# An antibody Fv against a helix-turn-helix protein from Daejeonella lutea

Target sequence: MQQHEDLYFTNLSYNLLRIRKERNLSQEDMATLCNVERSKIGKMENKRIDPRLTTLIALARGLNIDITELLKAPLEDQSQKNENGSN

Starting Fv, numbered sequentially along each chain: VH: EVQLVESGGALVQPGRSLRLSCAASGFTFSNYLMHWVRQAPGKGLEWVSGIDPKGKSTGYADSVKGRFTISRDNAKNSLYLQVNSLRAEDTALYYCVKANPFTPSPTSISFSLDYWGQGTLVTVSS VL: DIVMTQFPLSLPVTPGEPASISCRSSQSLLYGDGSSALDWYLQKPGQSPQLLIYLASNRFSGVPDRFSGSGSGTDFTLKISRVEAEDVGVYYCMQNDFRYTFGQGTRLEIK

Here is the predicted structure of the unmutated complex.
Amino acid sequence: MQQHEDLYFTNLSYNLLRIRKERNLSQEDMATLCNVERSKIGKMENKRIDPRLTTLIALARGLNIDITELLKAPLEDQSQKNENGSN
Amino acid sequence: EVQLVESGGALVQPGRSLRLSCAASGFTFSNYLMHWVRQAPGKGLEWVSGIDPKGKSTGYADSVKGRFTISRDNAKNSLYLQVNSLRAEDTALYYCVKANPFTPSPTSISFSLDYWGQGTLVTVSS
Amino acid sequence: DIVMTQFPLSLPVTPGEPASISCRSSQSLLYGDGSSALDWYLQKPGQSPQLLIYLASNRFSGVPDRFSGSGSGTDFTLKISRVEAEDVGVYYCMQNDFRYTFGQGTRLEIK
């Protein structure tokens, strides 16, 4: 896997985990919602699959988001330690 | 400092409704997942409901689904829980809780409950 | 729902002695990096719960290093290397994969 490709697989893993947990969904719930196999969701979250474009389209449609939301870089500073609320 | 102050708990009869509120300060409220967790007297902790930072997605425990509604007003830094059709088993101290994302790697993320309010007591008694 | 089971439910200890609390989940909480979706919380008498450990083994800011978490997948342990009087309270494990569920709690008491 080339480094620039790995960045997008990393972004996909992060965004799927974030969205699923933010929406209080199990992997099975997301699979049903998006009509994607549960095993593919697990593999994408763990960077163990190169998903087809059609899989990404199914995810975006089922989640009702723009497909670019699956691929964009994580927001910075979410992990920064801070006495004022980010601990 | 992060502060979460709940209000609106009361003694009520079964079938009644209450609106619980939580005033948040000391952090950028609109950036964080927020939750309600309850604790019946002498009992353990039970997650009740959660809401995403923008207020678009909500989750509920099966025991309250259809009766409780979580909401937030990011302009007022406030979290709400509308509790309808109250039952004796809903008697509990209700905590307002902030979640923080911990992401030591992109293949793991924990929305852990880093700050809790003092709770507001709901008692449902006939 | 993911069921979380703690044991023991009651844990009397002498100050200065170690303590160990176990937690088991009904399904795997494992992530691809080897961490797990498991938190530990302490509720001291008369107080709100406080976060101790996240992702099974990471101490939250300000938590003393006598607290350590271990385990992965379905079996998890919280250890206190030397119990102090201020450690009294109820300890909860919680899965944070989805729809958070807590263990029953372990009451740690000074005997």

All structures and binding outcomes described here were predicted by computation, not measured.

## 1. Heavy-chain G26L

Gly26, in CDR-H1, grazed target Asn84 and Gly85. Prediction placed its replacement level with the starting design, which remained the incumbent. Leucine found no steady partner, so its hydrophobic bulk apparently added nothing.

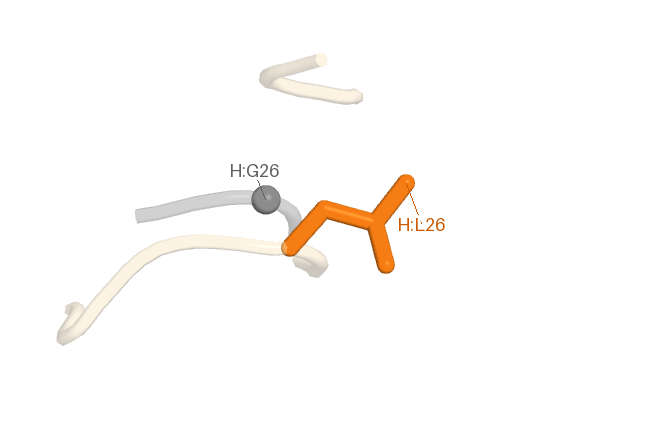
Heavy-chain G26L, with no target residue near enough to draw; close-ups show old side chains gray, new ones orange and target residues blue. Here and below, any dashes link polar atoms that lie close in one sampled model; the text follows the consensus of the predictions, so the two can differ.

## 2. Heavy-chain S105Y

Ser105, in CDR-H3, had no steady target contact. The mutant was predicted to bind more strongly and became the incumbent. Tyrosine only brushed target Asn87, but heavy-chain Thr107 gained packing on target Ser13, and light-chain Asn96 a hydrogen bond to target Lys21. The benefit may have been indirect.

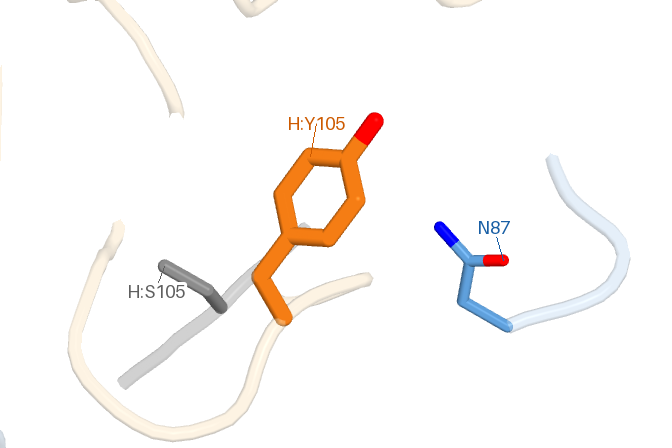
Heavy-chain S105Y with target Asn87.

## 3. Heavy-chain I109P

Ile109, in CDR-H3, packed against target Tyr14, Leu17 and Arg18, its backbone hydrogen-bonding to Lys21. Proline made the modelled interaction weaker and was dropped. It kept those contacts, but the pose shifted. Heavy-chain Tyr105 reached target Thr10, Asn11 and Pro74, while heavy-chain Thr103 and Thr107 lost packing, perhaps a poor exchange in this background.

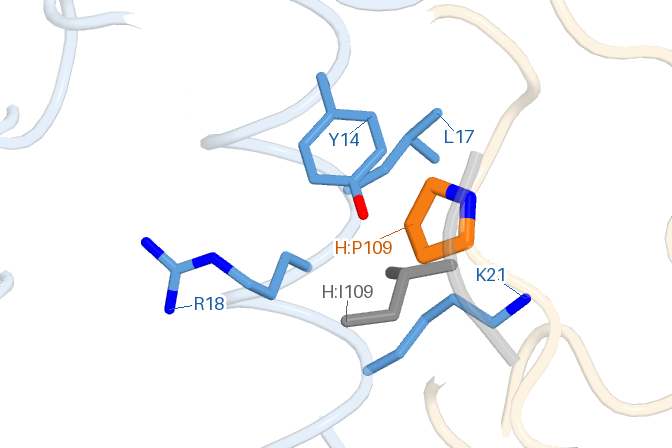
Heavy-chain I109P with target Tyr14, Leu17, Arg18 and Lys21.

## 4. Light-chain F98Q

Phe98, in CDR-L3, lay against target Asn24, Leu25 and Ser26. Predicted binding improved greatly, making this mutant the incumbent. In a shifted pose, glutamine packed on target Ser26 and Gln27 and hydrogen-bonded to Gln27's backbone and side chain. The backbones of heavy-chain Gly50 and light-chain Asp97 gained bonds to target Asn24 and Arg20, respectively. This polar patch probably suited an amide better than a phenyl ring.

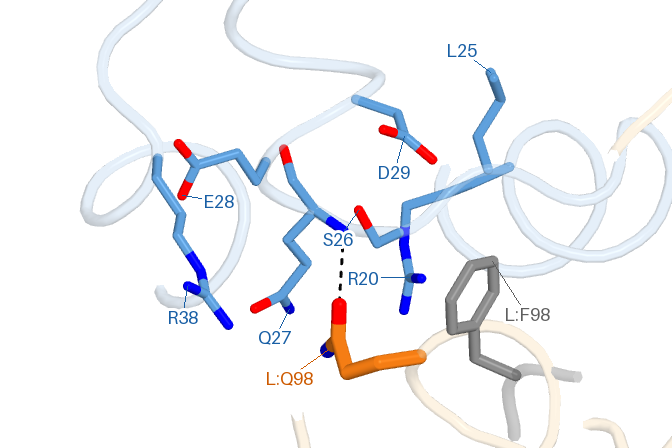
Light-chain F98Q with target Arg20, Leu25, Ser26, Gln27 and Glu28.

## 5. Light-chain D97S

Asp97, in CDR-L3, held target Arg20 by a salt bridge and a backbone hydrogen bond, but lay near the like-charged target Glu45. The calculations put serine below the incumbent, and aspartate stayed. Only the backbone bond survived, and heavy-chain Ile109 and light-chain Tyr31 lost their bonds to target Lys21. These losses seemingly outweighed any relief from repulsion.

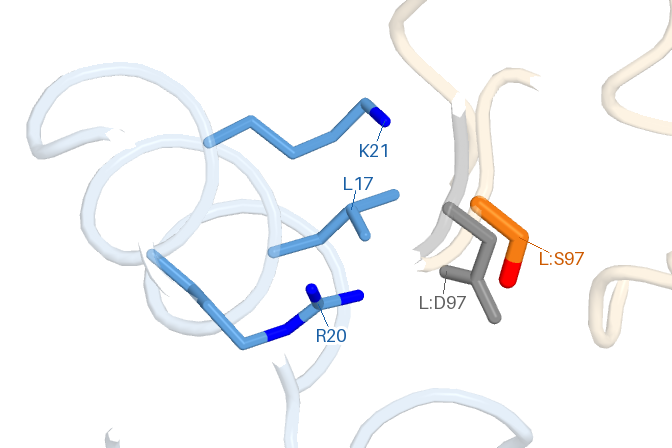
Light-chain D97S with target Leu17, Arg20 and Lys21.

## 6. Heavy-chain S57E

Ser57, in CDR-H2, rested against target Arg23. The replacement was predicted to weaken binding and was discarded. Glutamate kept the packing and added a salt bridge to that arginine, so the contacts did not explain the result. Desolvating a charge can cost more than pairing it returns.

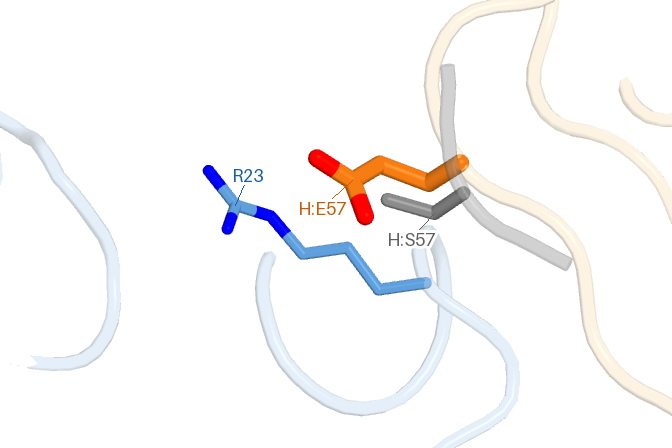
Heavy-chain S57E with target Arg23.

## 7. Light-chain N96D

Asn96, in CDR-L3, hydrogen-bonded to target Lys21 through backbone and side chain. Aspartate made the computed interaction neither appreciably stronger nor weaker, and the incumbent stood. The side-chain bond became a salt bridge, suggesting that a neutral acceptor already served the lysine adequately.

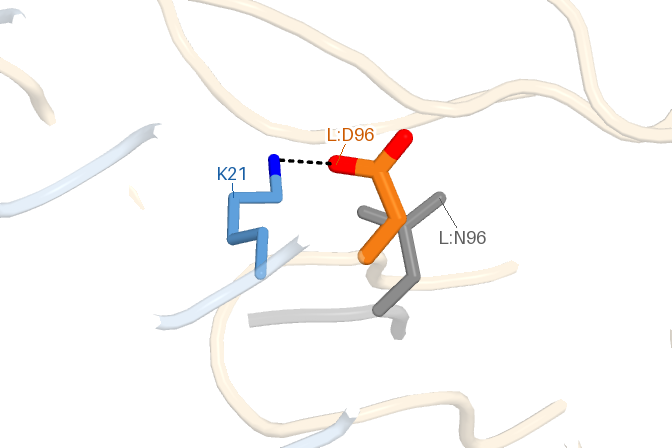
Light-chain N96D with target Lys21.

## 8. Light-chain Q98N

Gln98 packed on target Ser26 and Gln27, hydrogen-bonding to the latter's backbone and side chain. With asparagine, predicted binding deteriorated, so glutamine was retained. The shorter amide kept the packing and backbone bond but exchanged the Gln27 side chain for target Glu28, while light-chain Asn96 lost a bond to target Lys21. Despite new packing elsewhere, reach evidently mattered as well as polarity.

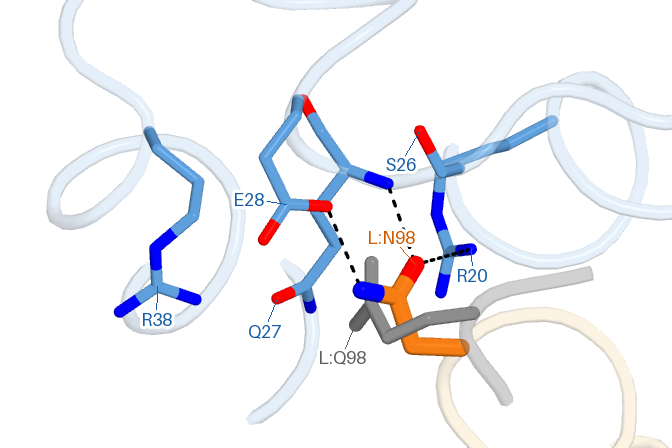
Light-chain Q98N with target Arg20, Ser26, Gln27 and Glu28.

## 9. Heavy-chain F111Q

Phe111, in CDR-H3, packed against target Lys21 and Glu22. Modelling placed the mutant far below the incumbent, and it was set aside. Glutamine touched only Lys21, and heavy-chain Thr103 and Thr107 lost packing on target Tyr14 and Thr10. The ring probably covered the aliphatic stems of the charged residues while bracing its own loop.

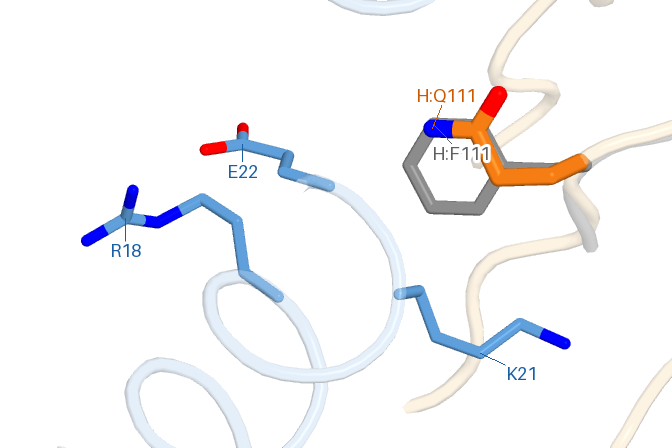
Heavy-chain F111Q with target Arg18, Lys21 and Glu22.

## 10. Heavy-chain H35N and light-chain D97Y

Heavy-chain His35, in CDR-H1, skimmed target Asn24, while light-chain Asp97 paired with target Arg20. Together, the replacements were predicted to weaken binding greatly, and neither was kept. Asn35 remained marginal. Tyr97 hydrogen-bonded to target Gln27 but forfeited the salt bridge, and heavy-chain Ile109 lost its bond to target Lys21. Both losses echoed D97S, although the damage could not be assigned to one replacement.

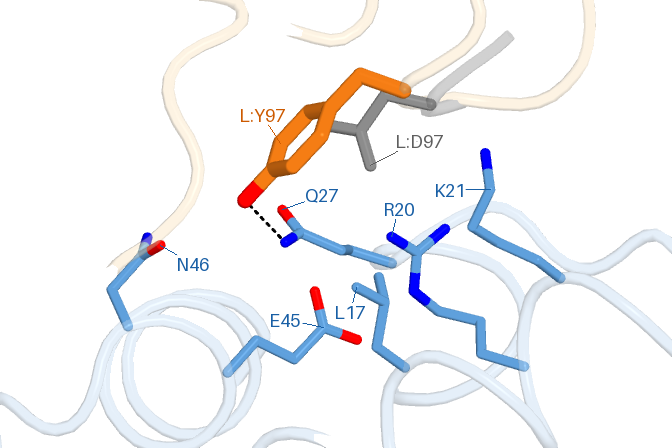
Light-chain D97Y with target Arg20, Lys21, Gln27 and Glu45.

## 11. Heavy-chain D52E

Asp52, in CDR-H2, made glancing contact with target Glu22 and Asn24. Glutamate left the modelled interaction about as strong as before and was not adopted. The longer acid remained peripheral, and a new bond from heavy-chain Ser57 to target Arg23's backbone brought no evident benefit.

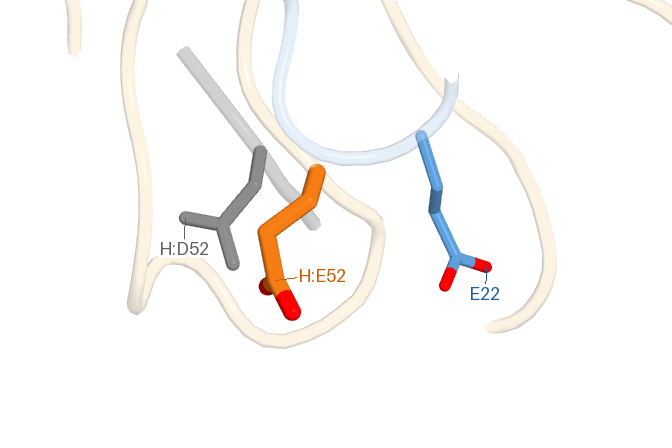
Heavy-chain D52E with target Glu22.

## 12. Heavy-chain G59P

Gly59, in CDR-H2, lightly touched target Asn24. Predicted binding declined with proline, and glycine stayed. Proline packed on Asn24 and heavy-chain Ser57 bonded to target Arg23's backbone, but heavy-chain Gly50 lost its backbone bond to Asn24. The rigid ring may have disturbed that polar fit.

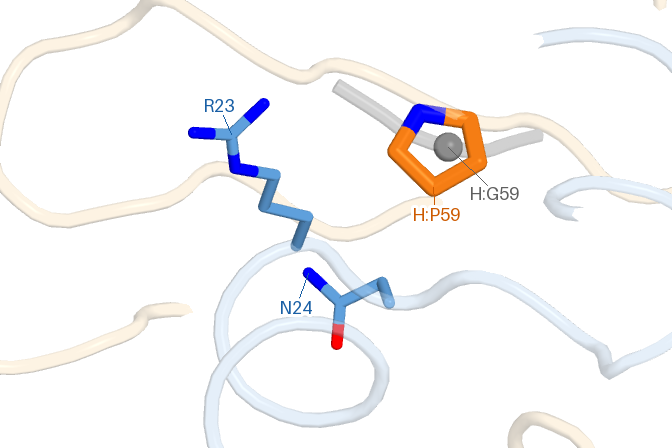
Heavy-chain G59P with target Arg23 and Asn24.

## 13. Light-chain Y31S

Tyr31, in CDR-L1, packed on target Leu17 and hydrogen-bonded to Lys21. Prediction put serine roughly level with the incumbent, which was retained. Serine only grazed the target, and CDR-H3 lost contacts with target Tyr14, Leu17 and Lys21. A new backbone-to-backbone bond between light-chain Gly32 and target Glu45 may have compensated.

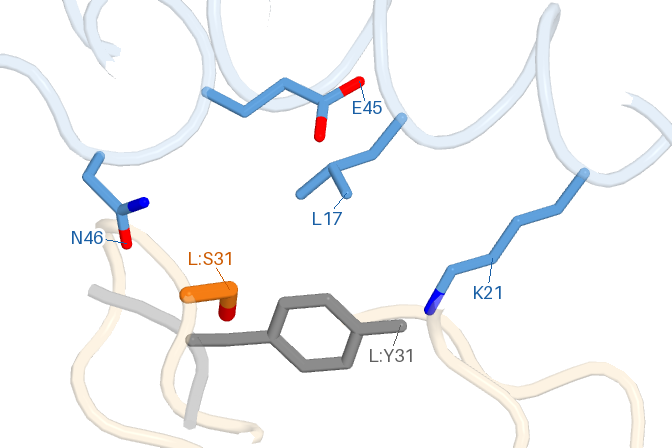
Light-chain Y31S with target Leu17, Lys21, Glu45 and Asn46.

## 14. Light-chain Y31V

The same tyrosine, spanning target Leu17 and Lys21, was replaced by valine. This mutant was predicted to bind more weakly and was discarded. Valine preserved the Leu17 packing but could not hydrogen-bond to Lys21, and light-chain Asn96 also lost a bond to that lysine. Unlike serine, it brought no new backbone bond, which may explain the difference.

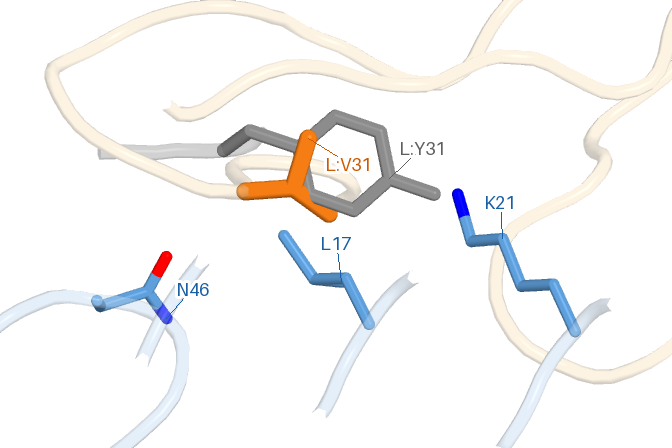
Light-chain Y31V with target Leu17, Lys21 and Asn46.

## 15. Heavy-chain L33N and I109P

Leu33, in CDR-H1, packed on target Glu22, while Ile109 contacted target Tyr14, Leu17, Arg18 and Lys21. The pair made the computed interaction stronger, and both were carried forward. Asn33 added a hydrogen bond to Glu22's backbone, and Pro109 preserved isoleucine's contacts. The pose shifted, bringing heavy-chain Tyr105 against target Asn11, Tyr14 and Pro74. Proline alone had fared worse before light-chain F98Q was present, and L33N was never tested alone, so neither could be credited separately.

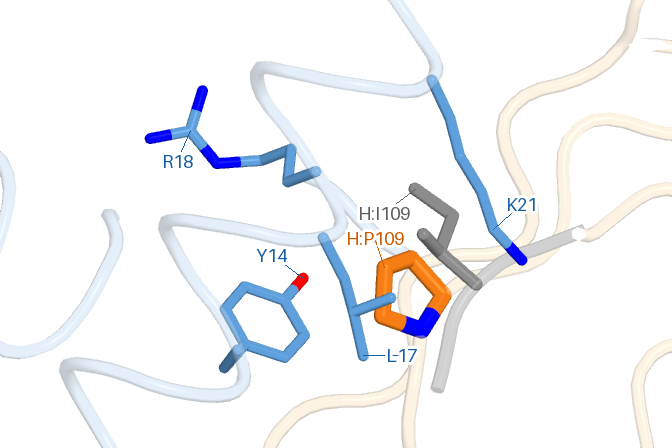
Heavy-chain I109P with target Tyr14, Leu17, Arg18 and Lys21.

## What the predictions favored

The best design combined heavy-chain L33N, S105Y and I109P with light-chain F98Q. It had a confidently modelled interface and was predicted to bind far better than the start.

Final sequence: VH: EVQLVESGGALVQPGRSLRLSCAASGFTFSNYNMHWVRQAPGKGLEWVSGIDPKGKSTGYADSVKGRFTISRDNAKNSLYLQVNSLRAEDTALYYCVKANPFTPYPTSPSFSLDYWGQGTLVTVSS VL: DIVMTQFPLSLPVTPGEPASISCRSSQSLLYGDGSSALDWYLQKPGQSPQLLIYLASNRFSGVPDRFSGSGSGTDFTLKISRVEAEDVGVYYCMQNDQRYTFGQGTRLEIK

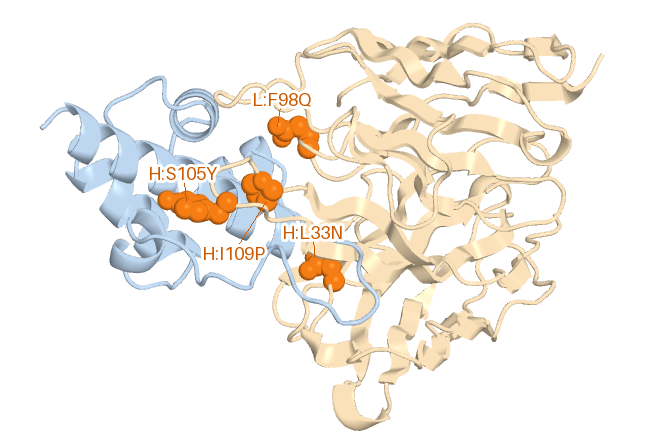
The final complex, with target pale blue, binder pale orange and side chains differing from the start as orange spheres.

The predictions favored nonpolar packing along the target's Tyr14 to Glu22 stretch. On the heavy chain, this meant phenylalanine at 111, tyrosine at 105 reaching Tyr14 and Pro74, and a hydrophobic residue at 109, where proline helped only as part of the final combination, with Asn33 bonding to target Glu22's backbone.

On the light chain, they favored well-placed polar groups: glutamine at 98 for target Gln27, aspartate at 97 for target Arg20, and asparagine or aspartate at 96 for target Lys21. Position 31 accepted tyrosine or serine.

They disfavored removing the heavy-chain Phe111 ring, shortening light-chain Gln98, neutralizing light-chain Asp97, and placing valine at light-chain 31, glutamate at heavy-chain 57 or proline at heavy-chain 59. An added salt bridge or packing contact did not by itself ensure stronger predicted binding.